The target was a gastropod protein with a leucine-rich repeat domain of the disease resistance R13L4/SHOC-2-like type. The site lay near the start of its sequence, on two helices and the loops beside them.

Target sequence: MAGKEVAEVVNRCDDAKETHNLDLSGCNLTQIPEAVFLLMRSTTLLTCNLSQNLMKRIPSKLPSKFSSLKELNLATNHLSNLPEELRHLEDLTRLDISHNHFKELPQVVFRIDSLKILSAEENEIVEVDIQRLRALPSISEVNLQGNPLASETHSQLVELKDITVLLTPQDPVLDAVD

Starting design, a 75-residue minibinder: MNEFAEELFELSEGLSEEDRQNFREVFPKLAREARREIEEEKDKGKNREEIKEIREEFFDVMKEFIEQMLAAQKQ

This is the structural model for those sequences.
């Protein structure tokens, strides 16, 4: 991590002390520097933006260190899984995992009881467990646009009435090839 | 604390002028946070050994930043 990137991360942490919103987007992060957890140790964070980085993993200590998060933005990274510890974010209402490499919705998503809005567009998701999705007590909106959903899964999601599901329309001509 | 600052200053001598300026911007902010944290932990009744560990944690973070910047310069 170059010195300019180090200074930017520290400055964004310093800004978050007043706003309670940590914006580490676009910082070329492959991992969250330990300094971030140290600098934010006495600050209650309400939002955390880690979008547009190079991360393949989210550290399992993030939920215990940022336990009051209401929003977590992980968009545009290289993620394919999430730590089970995210279930401990009891106040989390918005989670963005769009533009990653998820092949399914991470299992922990179904354990975040406070979750209202899930953005999962532009991943590699083929199937969704609809019964588990409907069992989430607070869920109201799910964005699954830009995923290669199986035709049966897509049809079942279109028929949902209790959850707003955003979907890319399927093209019958392309599906008819095989 | 002065010994840690001198070691960090010595390590920073290998940085480019731009990275030394970036470090000079960052270091006072990290040092101020370290002092604030130490004062809070003392108020909670932490002993001298616990306070020393907090100081070492901040030093290690600062040292890691300098080392990362030095490694980036060699690439």
């Amino acid at each position: 991590m170059a010195g300019k990137e180090v200074a930017e991360v520290v400055n964004r942490c310093d800004d978050a002390k007043e706003t309670h919103n940590l914006d580490l987007s676009g910082c070329n992060l492959t991992q969250i520097p330990e300094a971030v957890f140290l600098l934010m140790r006495s600050t209650t964070l309400l939002t955390c933006n880690l979008s547009q980085n190079l991360m393949k993993r989210i550290p399992s200590k993030l939920p215990s260190k940022f336990s009051s998060l209401k929003e977590l933005n992980l968009a545009t990274n290289h993620l394919s899984n999430l730590p089970e510890e995210l279930r401990h974010l009891e106040d989390l209402t918005r989670l963005d995992i769009s533009h990653n490499h998820f092949k399914e919705l991470p299992q922990v998503v179904f354990r975040i009881d406070s979750l209202k809005i899930l953005s999962a567009e532009e991943n590699e998701i083929v199937e969704v467990d609809i019964q588990r999705l409907r069992a989430l007590p607070s869920i109201s909106e799910v964005n699954l646009q830009g995923n290669p959903l199986a035709s049966e899964t897509h049809s079942q999601l279109v028929e949902l009435k209790d959850i707003t599901v955003l979907l890319t329309p399927q093209d019958p001509v392309l599906d008819a090839v095989d | 604390m002065n010994e840690f600052a001198e070691e960090l200053f010595e390590l920073s001598e290998g940085l480019s002028e731009e990275d030394r300026q970036n470090f000079r911007e960052v270091f006072p902010k990290l040092a101020r946070e370290a002092r604030r944290e130490i004062e809070e932990e003392k108020d909670k009744g932490k002993n001298r050994e616990e306070i020393k560990e907090i100081r070492e944690e901040f030093f290690d973070v600062m040292k890691e930043f300098i080392e990362q910047m030095l490694a980036a310069q060699k690439q």

One target helix presented Gly3, Val6, Ala7 and Val10, followed by the polar Asn11, Asp14 and Lys17. The other presented Ala35, Leu38, Leu39 and Arg41. The binder faced them with its own helices 2 and 3. Every structure and binding change described here was computed, with each outcome resting on a model's assessment of the predicted interface rather than on a measurement.

The first step, E33H in binder helix 2, was predicted to leave binding about the same. Glu33 had formed a salt bridge with the target's Lys17 and touched Leu39. Histidine touched both and hydrogen-bonded to Lys17 and the Leu39 backbone, which may have made up for the lost charge pair. The starting design was retained.

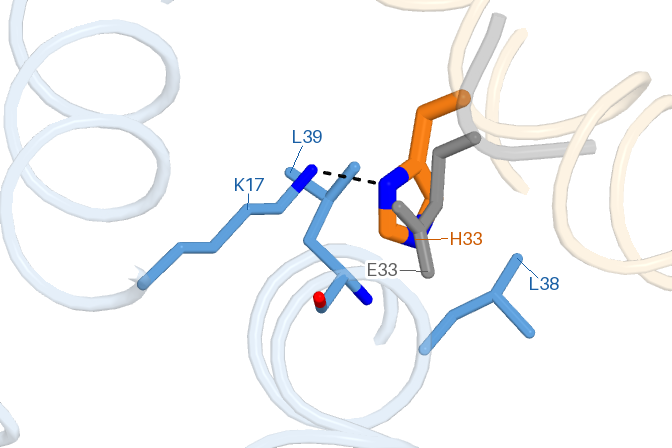
E33H is shown with the old side chain in gray, the new one in orange and the target's Lys17, Leu38 and Leu39 in blue. The close-ups each come from a single predicted structure, whose polar contacts are dashed; the discussion ignores those that don't recur across predictions.

L30I, also in helix 2, was predicted to strengthen binding greatly. Leucine had rested against the target's Leu39, while isoleucine reached Val10 as well. Branching closer to the backbone probably suited the hydrophobic space between the two target helices. Although the binder's Glu37 lost a hydrogen bond to the target's Ser42, this became the best design so far.

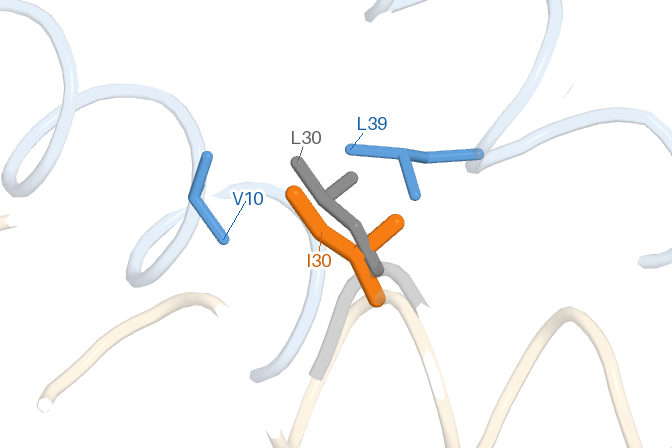
L30I is shown with the target's Val10 and Leu39.

For M69I in helix 3, the predicted effect was strongly negative, and Met69 stayed. Both side chains touched the target's Gly3 and Val6, so the contacts alone did not explain the result. Flexible methionine may have fitted the surface beside glycine better than a shorter, branched residue.

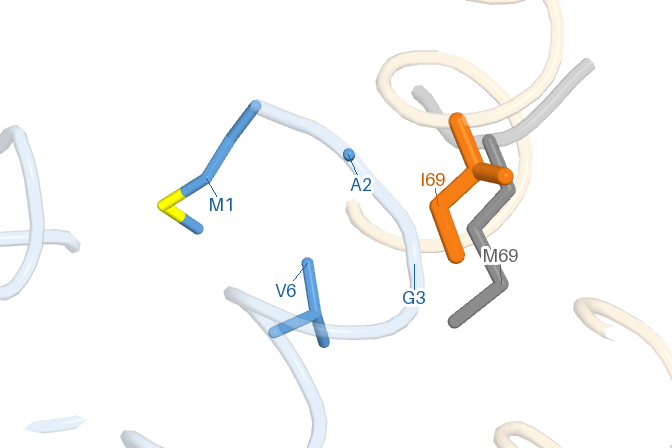
M69I is shown with the target's Met1, Ala2, Gly3 and Val6.

Shortening an acidic side chain in helix 2 with E37D was predicted to weaken binding, and the mutation was dropped. Aspartate kept the salt bridge to the target's Arg41, but other contacts shifted: the binder's Phe58 left the target's Leu38, and the binder's Arg32 approached the like-charged target Lys17. The shorter reach may have forced a less favorable fit.

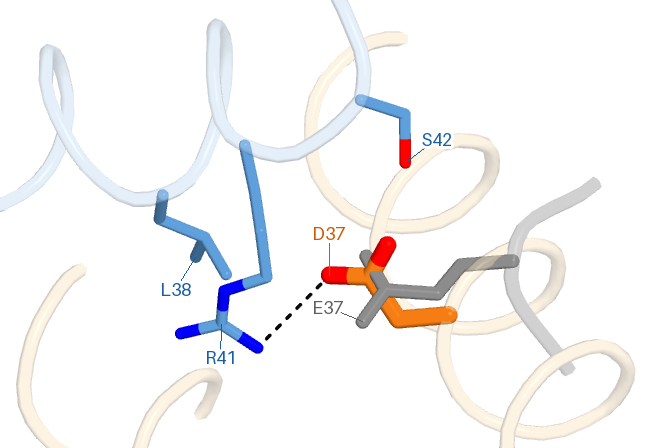
E37D is shown with the target's Leu38, Arg41 and Ser42.

E57Y+F58L, in helix 3, had an essentially neutral predicted effect. Glu57 had touched the target's Leu38 and paired with Arg41, whereas tyrosine lay against the target's Glu34 and hydrogen-bonded to it. Leu58 kept phenylalanine's contact with Leu38. Elsewhere, the binder's Glu33 took up a salt bridge with Arg41, while its Ile30 lost the target's Val10. Gains and losses seemed to balance, and the pair was not kept.

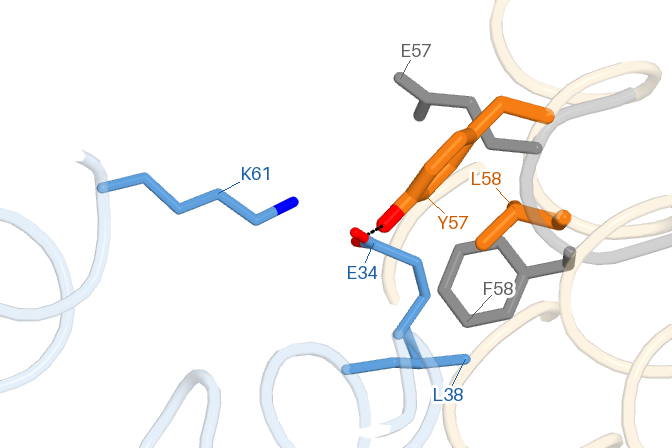
E57Y+F58L is shown near the target's Glu34, Leu38 and Lys61, with the old binder laid onto the new pose.

The next step, I30P+F65M, was predicted to weaken binding severely and was discarded. Ile30 had touched the target's Val10 and Leu39, and Phe65 in helix 3 had covered its Met1, Val6, Val10 and Ala35. The variant could not be placed reliably on the target. Proline tends to disrupt helices and methionine lacks a broad aromatic face, so either could have been responsible.

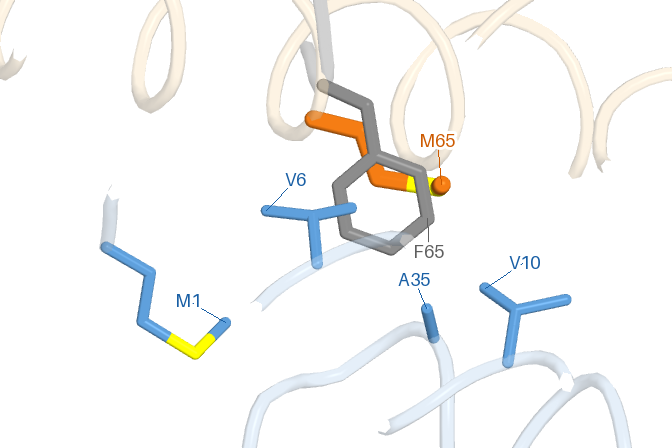
F65M is shown with the target's Met1, Val6, Val10 and Ala35.

Reversing a charge with E33R had a large negative predicted effect, so glutamate remained. Arginine still touched the target's Lys17 and made a hydrogen bond to the Leu39 backbone. However, it replaced a salt bridge with two neighboring positive charges, whose repulsion was the likely cost.

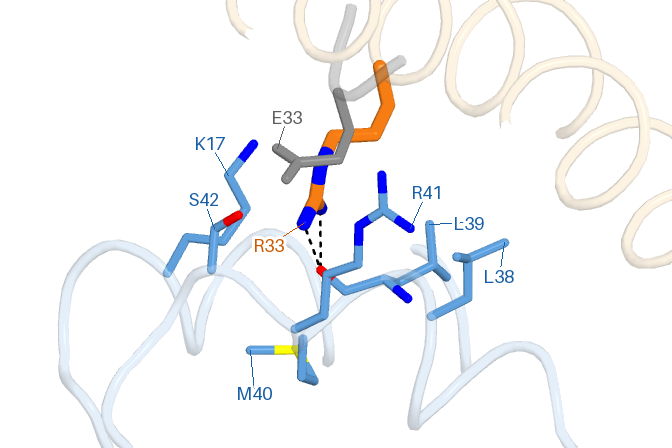
E33R is shown with the target's Lys17 and the stretch from Leu38 to Ser42.

E25R+K29D, in helix 2, was predicted to weaken binding sharply and was set aside. Both original residues had hydrogen-bonded to the target's Asn11, and Lys29 had also lain against its Asp14. The variant's pose was too uncertain to interpret. An aspartate near Asp14 could have been repelled, but the two mutations' effects could not be separated.

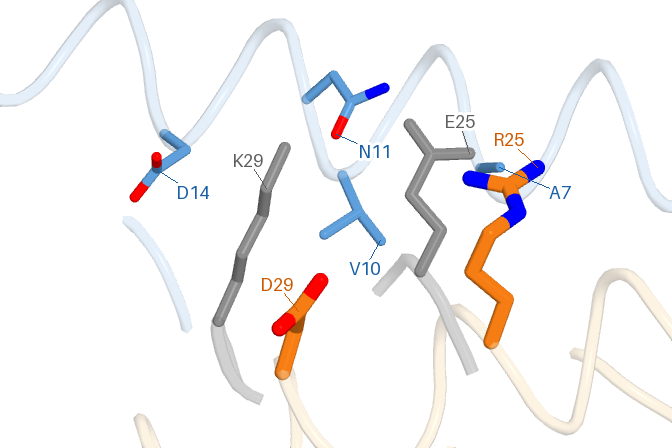
E25R+K29D is shown with the target's Ala7, Val10, Asn11 and Asp14.

With K29H alone, the predicted effect was also strongly negative, and Lys29 was kept. Again no dependable pose emerged. Histidine is shorter than lysine and mostly uncharged, which suggested that the target's Asn11 and Asp14 were better served by a long, positive side chain.

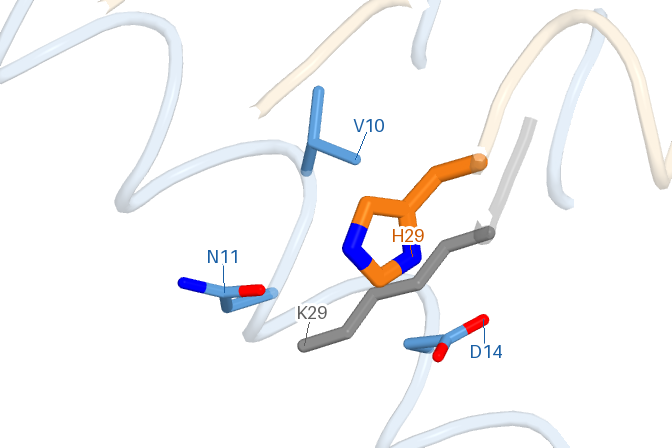
K29H is shown with the target's Val10, Asn11 and Asp14.

E37A+F58I was predicted to weaken binding and was not carried forward. Alanine touched the target's Arg41 without glutamate's salt bridge, and isoleucine only grazed the target's Leu38, where phenylalanine had rested. The binder's Glu57 also lost its bridge to Arg41, and its Val61 left Leu38. This end of the interface appeared to loosen, though neither mutation could be singled out.

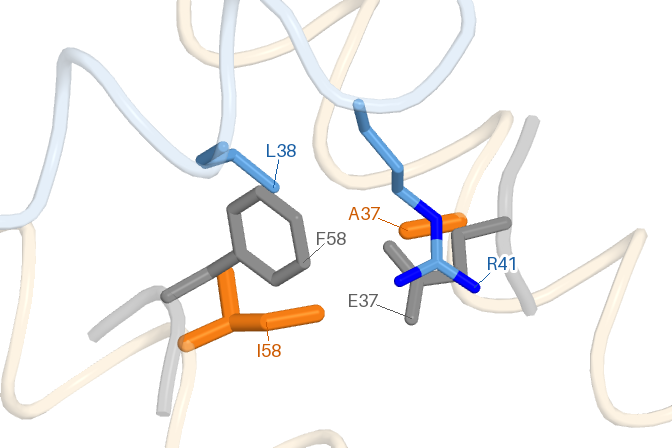
E37A+F58I is shown near the target's Leu38 and Arg41, with the old binder laid onto the new pose.

E37L made no appreciable difference to predicted binding, so the best design so far stood. Leucine lay against the target's Arg41 in place of the salt bridge. Since aspartate had kept that bridge yet fared worse, side-chain bulk may have mattered more here than charge. Arginine's long hydrocarbon stem can accommodate a nonpolar neighbor.

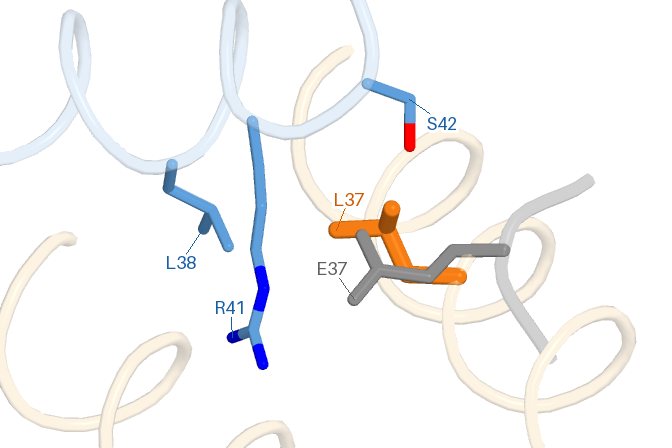
E37L is shown with the target's Leu38, Arg41 and Ser42.

The predicted effect of F65N was heavily negative, and it was rejected. Phenylalanine had spanned the target's Met1, Val6, Val10 and Ala35, while the asparagine variant had no trustworthy placement. A small polar amide was probably a poor cover for this hydrophobic patch.

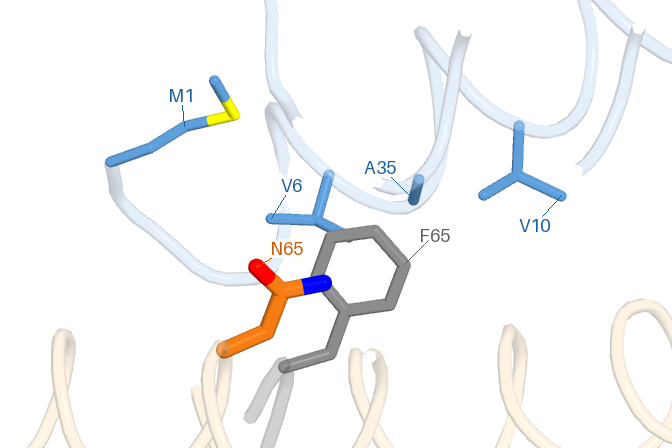
F65N is shown with the target's Met1, Val6, Val10 and Ala35.

M69Q was predicted to weaken binding greatly and was dropped. Methionine had nestled against the target's Gly3 and Val6, but with glutamine the binder's position became uncertain. Glutamine is similar in length but polar. Together with the isoleucine result, this suggested a need for both hydrophobicity and a long, flexible shape.

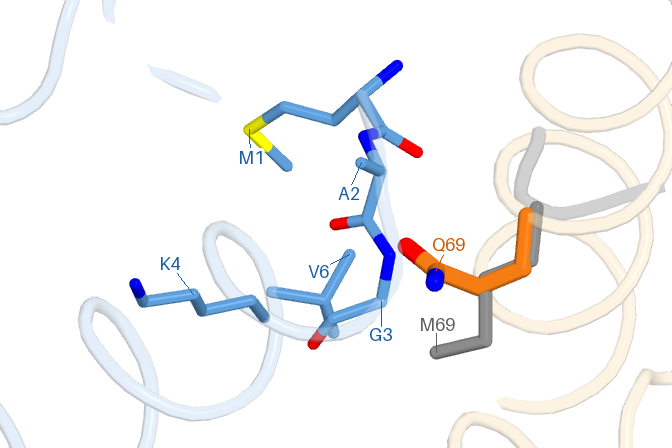
M69Q is shown near the target's Met1 to Lys4 and Val6, with the variant laid onto the earlier design's pose.

E57L had a large negative predicted effect, leaving Glu57 in place. Glutamate had engaged the target's Leu38 and Arg41, whereas leucine made no lasting contact, and the binder's Phe58 and Val61 also came off Leu38. Tyrosine, in the earlier pair, had found another partner in the target's Glu34, so this position may have needed a polar group able to reach the target.

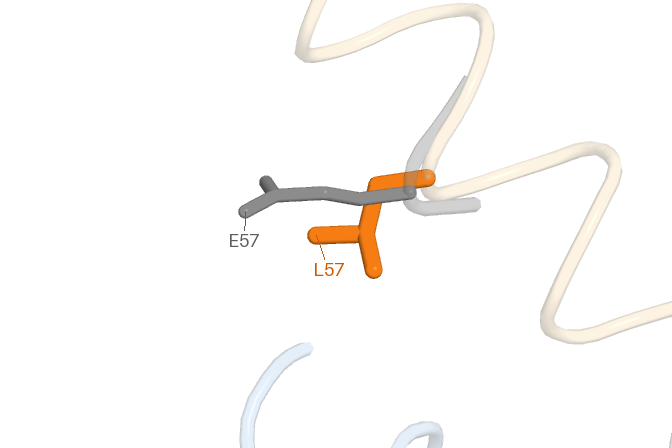
E57L is shown with the old binder laid onto the new pose and no target residue close enough to be drawn.

A72D, near the end of helix 3, was predicted to strengthen binding. Alanine had scarcely reached the target's Met1 and Ala2, while aspartate settled against both. The added reach was a plausible reason, and no salt bridge appeared to suggest a role for the charge. Asp72 joined Ile30 in the best design so far.

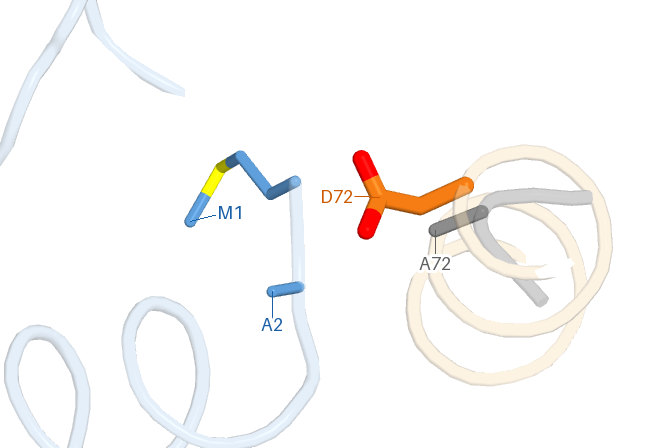
A72D is shown with the target's Met1 and Ala2.

On that background, E33Y was predicted to weaken binding substantially and was not adopted. Tyrosine kept glutamate's contacts with the target's Lys17 and Leu39 but lost the salt bridge, and the binder's Arg36 moved close to the positive Lys17. Unlike histidine, tyrosine made no hydrogen bond to that lysine, which apparently needed a polar partner.

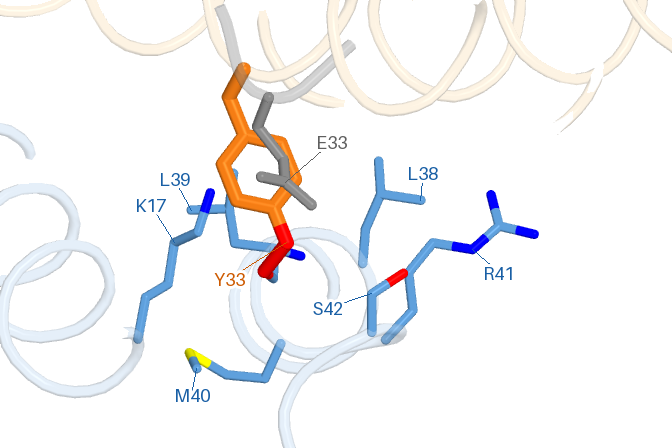
E33Y is shown with the target's Lys17 and the stretch from Leu38 to Ser42.

For N22Y+F58Y, the predicted effect was strongly positive, and both mutations were kept. Asn22 in helix 2 had touched the target's Gly3 and Ala7, and tyrosine extended this to Lys4. Tyr58 rested on the target's Leu38 as phenylalanine had. A broad ring can lie well over small residues like glycine and alanine, but neither mutation was tested alone, so the gain belonged to the pair.

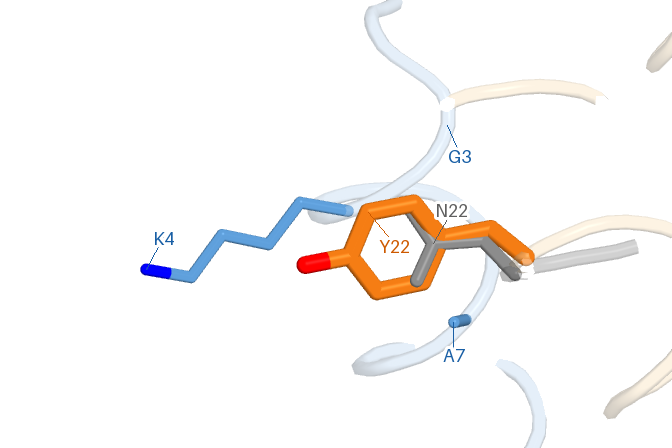
N22Y is shown with the target's Gly3, Lys4 and Ala7.

The best design overall carried N22Y+L30I+F58Y+A72D. It had a confidently modelled interface and was predicted to bind far more strongly than the starting design.

Final sequence: MNEFAEELFELSEGLSEEDRQYFREVFPKIAREARREIEEEKDKGKNREEIKEIREEYFDVMKEFIEQMLADQKQ

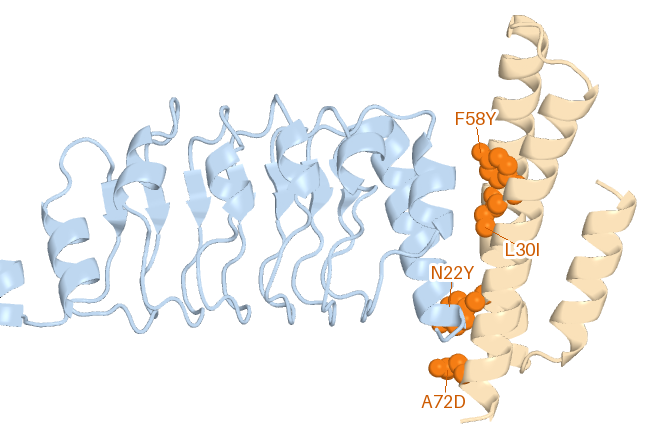
The final complex is shown with the target in pale blue, the binder in pale orange and the side chains that differ from the start as orange spheres.

At the center of this site, the predictions favored closely fitted hydrophobic side chains: binder Ile30 across the target's Val10 and Leu39, Phe65 over its Val6, Val10 and Ala35, and Met69 beside its Gly3 and Val6. They also favored fuller coverage of the target's first residues by Asp72 and, as a pair, tyrosines at binder positions 22 and 58.

Around that center, the predictions favored polar partners: binder Lys29 near the target's Asn11 and Asp14, glutamate or histidine at position 33 for its Lys17, and Glu57 for its Arg41. Position 37 accepted glutamate or leucine. They argued against small or polar replacements for Phe65, branched or polar replacements for Met69, histidine at 29, arginine or tyrosine at 33, shorter side chains at 37 and leucine at 57.